Engineer: The target is an anti-sigma-factor antagonist from Rhodospirillales, with this sequence: MECTSQAIGGDLIFTLSGRMTFKDHKQFRNVLQDVSKNVYQRAIFDLNRLEFIDSFGVGMLLIVKDAAETRSKSVVLRKPQGQVEHMVQIAKLAKLFTVE

The starting design is a 94-residue minibinder: SREEEAEERVKKIKEVWKRAKEIAKGVDPNDEESRKEGAKKVLDFKKENLPADDELIYGLKGLAKLILNGNFDIEKVEKEVEEYMEEVLKEASQ

Structure prediction before any mutation:
Amino acid sequence: MECTSQAIGGDLIFTLSGRMTFKDHKQFRNVLQDVSKNVYQRAIFDLNRLEFIDSFGVGMLLIVKDAAETRSKSVVLRKPQGQVEHMVQIAKLAKLFTVE
Amino acid sequence: SREEEAEERVKKIKEVWKRAKEIAKGVDPNDEESRKEGAKKVLDFKKENLPADDELIYGLKGLAKLILNGNFDIEKVEKEVEEYMEEVLKEASQ
């Protein structure tokens, strides 16, 4: 998984590409740290280029949601495609996240 | 040694997965209350048995969400866990 971040206005934007699986747990700690301590109104996960996510990846997104919610910040999942869109659907993530 | 630590980690992963699989197998996916109860059991097990910074928390949280929604596939999750165990051993040998 490749992940870059950018702050634009009140948005903290994480752009993800490749595959989000158990192998990415250490990299994801950096994302979680940013969500837990940075200044923002919304955390955005841009999934347009993410090709694959497994149940570990779903769990990672859920943990980020909990961390942001603790600070009263919203989390947006942006443009899931293909297999990732399917996982977003079967995990019912639209009930917890804003999916755009 | 790194290899001994990796083998102990794999043993832990197997123990955690064994319990999670037992809970998942006890769920009737057609019964909403059974799904809710199973998801809660996985989350309670996670909270009671793993430190907050253990990466297995991600897998258990993802599994609980899929159980709740009746969309879990035990064989697929087992394959994900097996791939993780293989990576743990591979990384220790590098």

How does it sit on the target?

Analyst: The structures and binding effects here are all computed, and would need confirming by experiment. The binder's third helix lies against a largely nonpolar surface. Its Y58 contacts target H25, F28, G59, M60 and I63, while its K61, K65 and L66 together cover target L62, I63, I90 and A91. K61 also forms a salt bridge with target D66. On the binder's fourth helix, E80 hydrogen-bonds to target S55, and Y84 and E87 rest against target F22.

Engineer: The first round substitutes D54E and E55K in the binder. What happens?

Analyst: Predicted binding is about unchanged, so the starting design remains the current lead. The longer E54 reaches from its loop to form a salt bridge with target R29, and K55 keeps the contact with target H25. However, binder K61 loses its bridge to target D66, which may offset the gain.

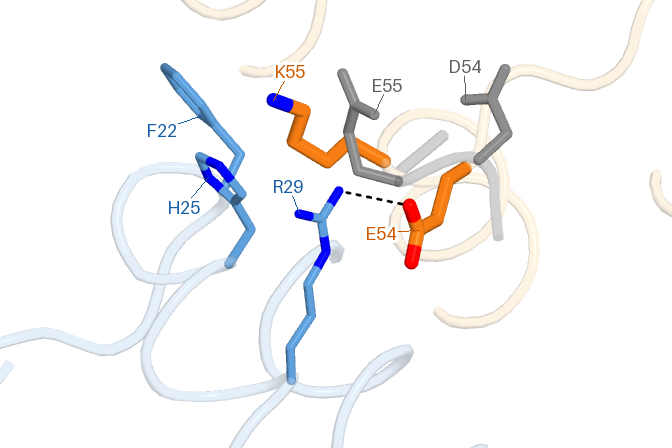
D54E and E55K, with old side chains in gray, new ones in orange, and target F22, H25 and R29 in blue. The close-ups each come from a single predicted structure, whose polar contacts are dashed; only those that persist from model to model count as bonds in the text.

Engineer: What about E83M, on the fourth helix?

Analyst: It is predicted to impair binding. Methionine only grazes target F22, as glutamate does, so the contacts don't explain the decline.

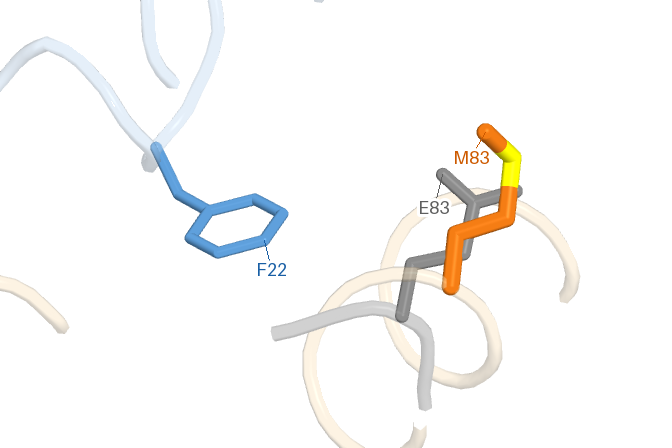
E83M beside target F22.

Engineer: And E55P together with Y84K?

Analyst: The pair is predicted to impair binding severely. No reliable pose emerges to compare with the old contacts at target H25 and F22. Proline may disturb the third helix, and lysine may be a poor partner for F22's ring, but their effects can't be separated.

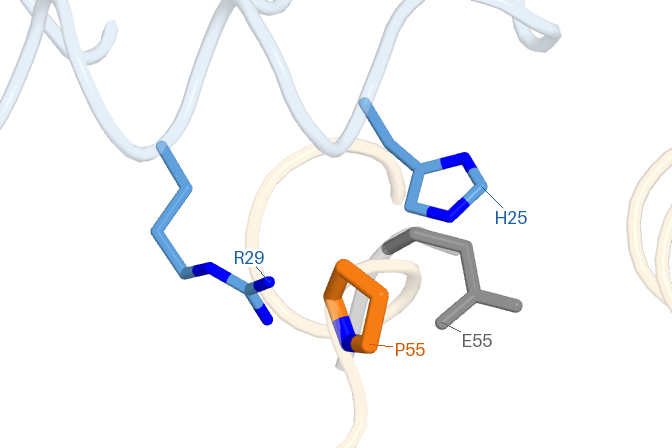
E55P with target H25 and R29.

Engineer: The next round combines D53Q and Y58H.

Analyst: These are predicted to impair binding greatly. The loop at position 53 loses its backbone hydrogen bond to target R29, and H58 retains only target I63 from tyrosine's broad footprint. The smaller, more polar ring probably fills that site poorly, though either substitution could contribute.

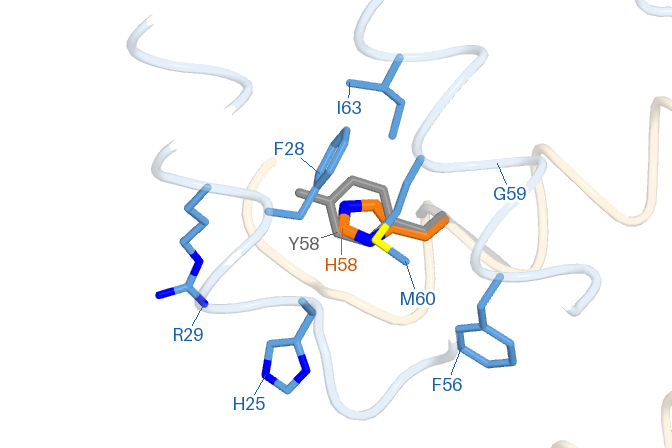
Y58H among target H25, F28, G59, M60 and I63.

Engineer: What does Y84F do alone?

Analyst: Removing that hydroxyl is predicted to impair binding. The ring keeps target F22 and adds target F56, while elsewhere binder E55 gains a hydrogen bond to target H25 and binder E87 loses target K23. This mixed picture offers no clear cause.

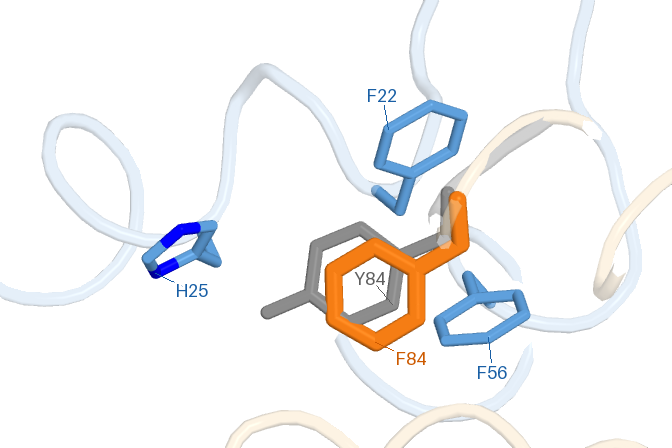
Y84F near target F22, H25 and F56.

Engineer: Suppose two acids become nonpolar, with D53L and E87V?

Analyst: That is predicted to impair binding. L53 lets go of target R29, and V87 touches target F22 but no longer K23. Short, uncharged valine is plausibly a poorer neighbor for that lysine. Binder Y58 and K61 also lose some packing.

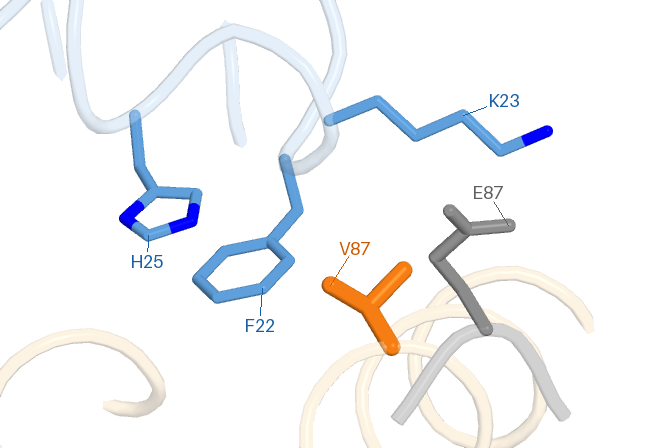
E87V with target F22, K23 and H25.

Engineer: How does D53P fare by itself?

Analyst: Proline there is predicted to impair binding sharply. The backbone hydrogen bond to target R29 disappears, as does binder K61's contact with target L62. Proline restricts the backbone, so it may force the loop into a less suitable shape.

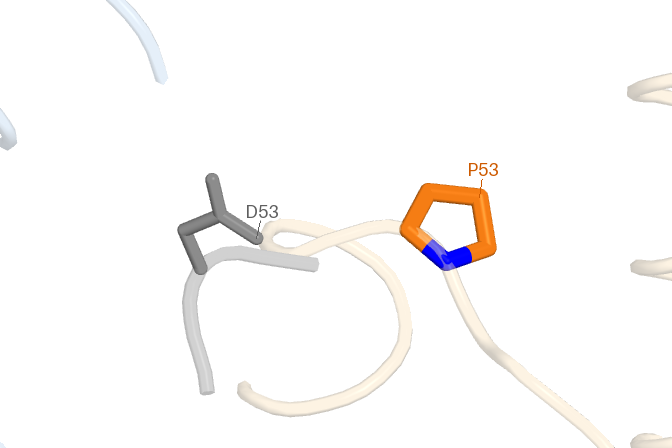
D53P, with the old binder laid onto the new pose and no target residue near enough to draw.

Engineer: Next come L66F and E80M.

Analyst: Together they are predicted to impair binding heavily. F66 keeps target I90 and A91 and adds target S55 and V58. M80 stays against target D54 but cannot reproduce glutamate's hydrogen bonds to the side chain and backbone of target S55. Those bonds may matter more than added packing or relief from the neighboring negative charge.

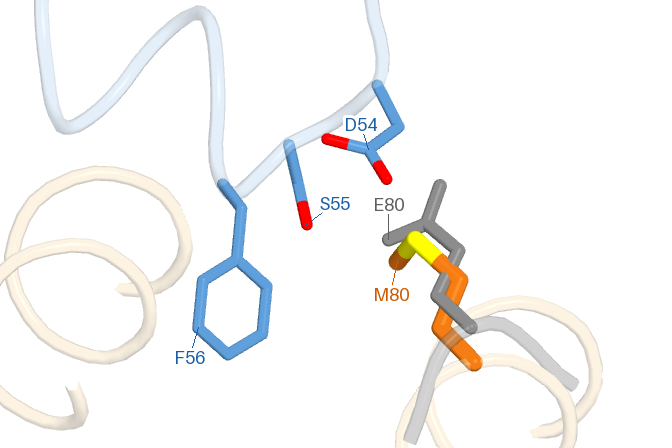
E80M beside target D54, S55 and F56.

Engineer: And a smaller residue at 66, with L66V?

Analyst: It is predicted to impair binding by a wide margin. Valine leaves target I90 and A91 and merely brushes target S55, G59 and L62. The binder shifts, and its Y58 loses target M60 and I63. Leucine's reach seems to help seat the whole helix.

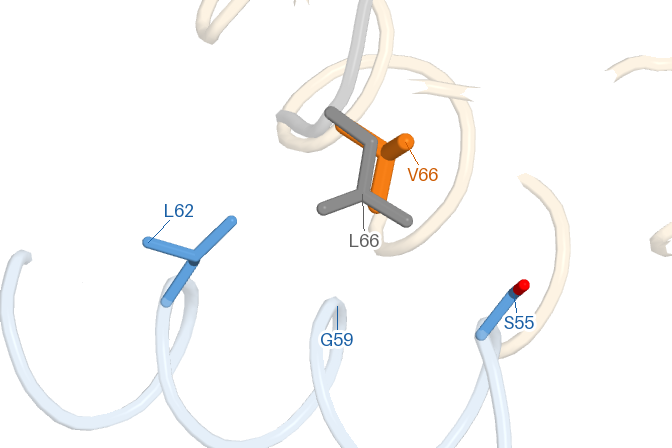
L66V with target S55, G59 and L62, the old binder laid onto the new pose.

Engineer: What follows from I57L with E80K?

Analyst: This round is predicted to impair binding drastically, leaving no dependable pose. The original I57 hardly meets target I63, whereas E80 accepts hydrogen bonds from target S55. Lysine might look attractive beside target D54, but it cannot accept those bonds, which may be part of the problem.

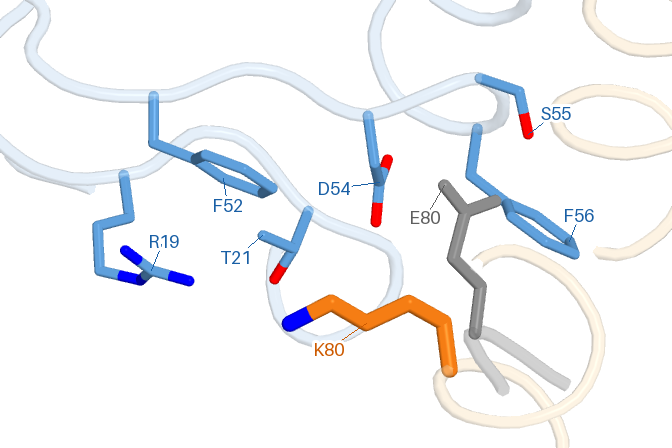
E80K amid target R19, T21, F52, D54, S55 and F56.

Engineer: How about N69E, on the third helix?

Analyst: It is predicted to improve binding, and this variant becomes the current lead. Asparagine's hydrogen bond to the backbone of target A91 gives way to a salt bridge with target K95, while contact with target K92 remains. A negative charge likely suits this pair of lysines.

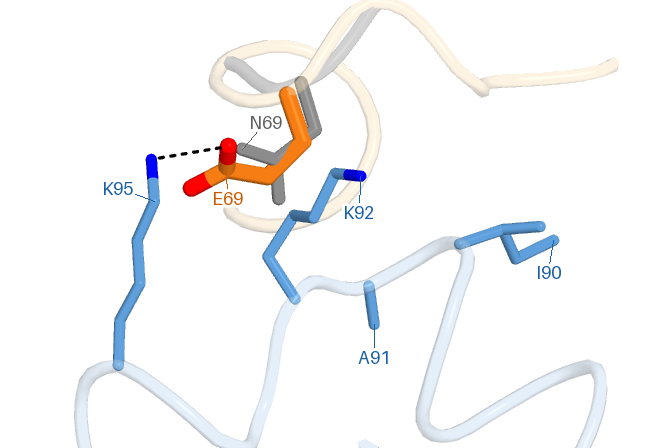
N69E with target I90, A91, K92 and K95.

Engineer: With E69 carried forward, what do E80F and E83D do?

Analyst: They are predicted to impair binding strongly. F80 lies against target F52 and D54, without the hydrogen bonds to target S55. E83 contacts target F22 in the current lead, but the shorter D83 only skims target K23. Either loss could matter.

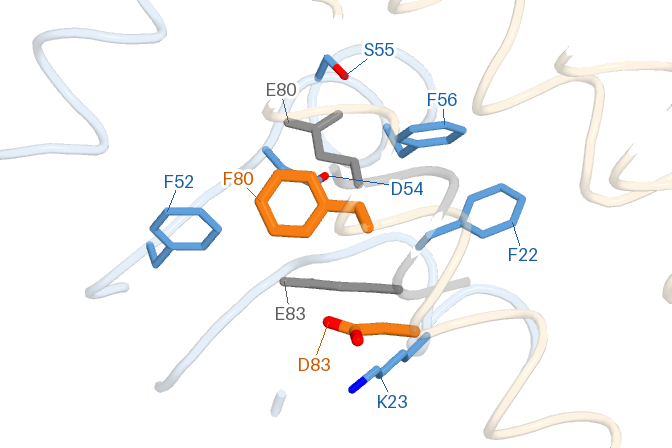
E80F and E83D near target F22, K23, F52, D54 and S55.

Engineer: And Y58L paired with L66G?

Analyst: That combination is predicted to impair binding severely, and the binder has no trustworthy placement. It removes both the ring lying across target G59, M60 and I63 and the side chain covering target I90 and A91. Glycine may also loosen the helix.

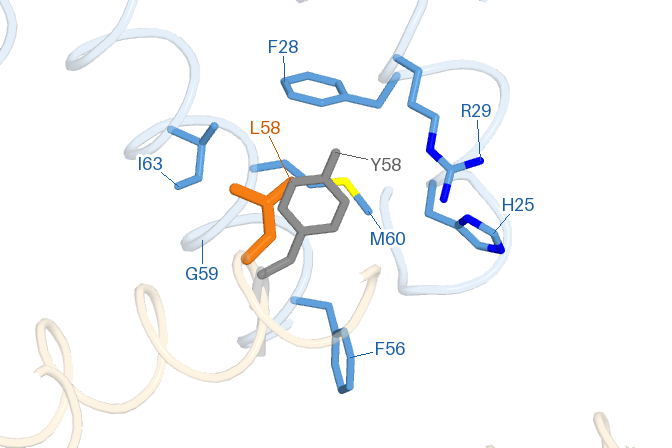
Y58L laid onto the earlier design's pose, with target H25, F28, G59, M60 and I63.

Engineer: The next round combines L63N with Y84F.

Analyst: This pair is predicted to improve binding, and both join E69 in the current lead. L63 has no stable target contact, while N63 lightly touches target S55. Position 84 contacts target F22 and F56 both before and after, and binder D53 loses its bond to target R29, so the contacts don't explain the gain. Since Y84F alone is unfavorable in the starting design, the benefit may come from N63 or depend on the combination, including E69.

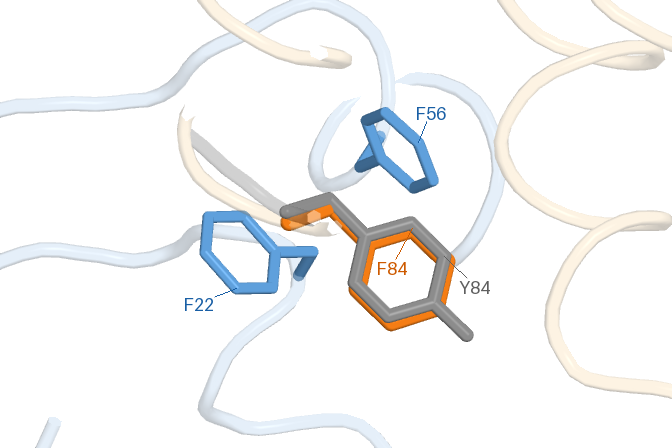
Y84F against target F22 and F56.

Engineer: From there, what about E69D and F84R?

Analyst: They are predicted to impair binding greatly, with no credible pose. Aspartate may be too short to preserve the bridge to target K95, and arginine puts a charge where a nonpolar ring meets target F22 and F56. Neither effect is isolated.

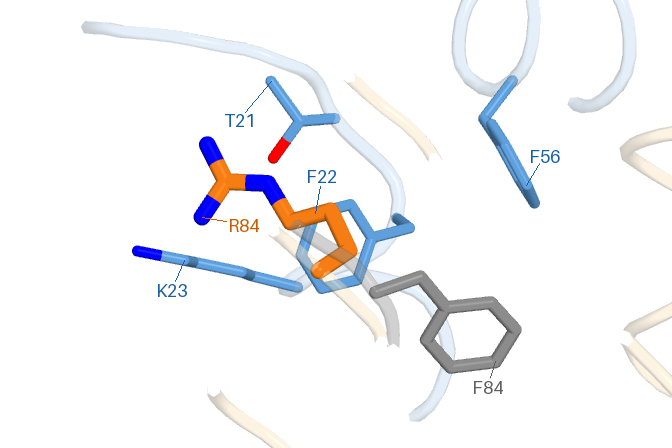
F84R laid onto the earlier design's pose, with target T21, F22, K23 and F56.

Engineer: How do Y58T and E69Q compare with the current lead?

Analyst: These substitutions are predicted to impair binding. T58 keeps target G59, M60 and I63, trading target H25 for F56. Neutral Q69 touches target A91 and K92 but loses the bridge to target K95, which fits a role for the charge without proving it.

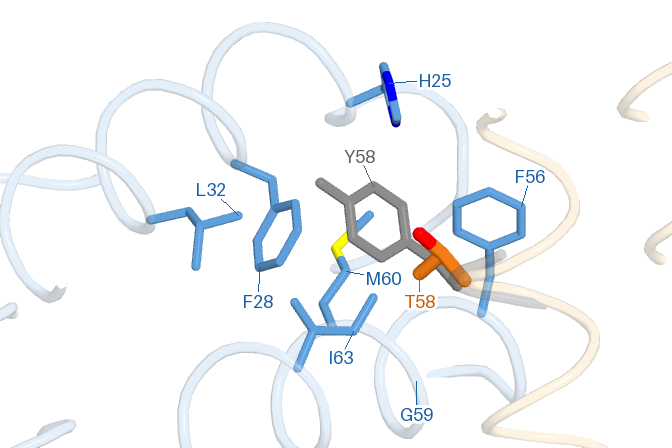
Y58T among target H25, F56, G59, M60 and I63.

Engineer: And E87Y?

Analyst: Tyrosine there is predicted to impair binding substantially. It keeps target F22 and adds target K23, but the binder moves. The bulky ring may gain that contact at the expense of the overall fit.

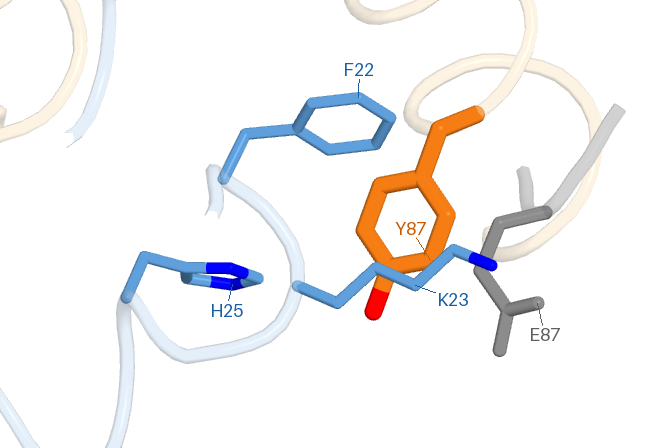
E87Y with target F22, K23 and H25.

Engineer: Which design comes out best overall?

Analyst: The one carrying L63N, N69E and Y84F. Together these are predicted to improve binding greatly over the start, with a confidently modelled interface. Its sequence is: SREEEAEERVKKIKEVWKRAKEIAKGVDPNDEESRKEGAKKVLDFKKENLPADDELIYGLKGNAKLILEGNFDIEKVEKEVEEFMEEVLKEASQ

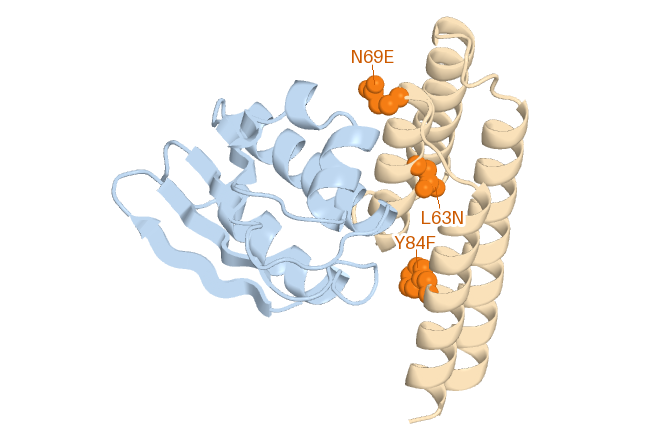
The final complex, with the target in pale blue, the binder in pale orange and side chains that differ from the start as orange spheres.

Engineer: So what does this target want from a binder?

Analyst: On the binder's third helix, the predictions favor tyrosine at 58 across target G59, M60 and I63, and leucine at 66 against target I90 and A91. Complementary charges accompany that packing, with binder K61 meeting target D66 and binder E69 meeting target K95. On the fourth helix, they favor glutamate at 80 to accept hydrogen bonds from target S55, an aromatic ring at 84 against target F22 and F56, and retaining glutamates at 83 and 87. Phenylalanine at 84 is supported only alongside N63 and E69.

They disfavor proline at binder position 53, a smaller side chain at 66 and tyrosine at 87. Paired substitutions also caution, less directly, against shrinking Y58, replacing E80 or placing a positive charge at 84.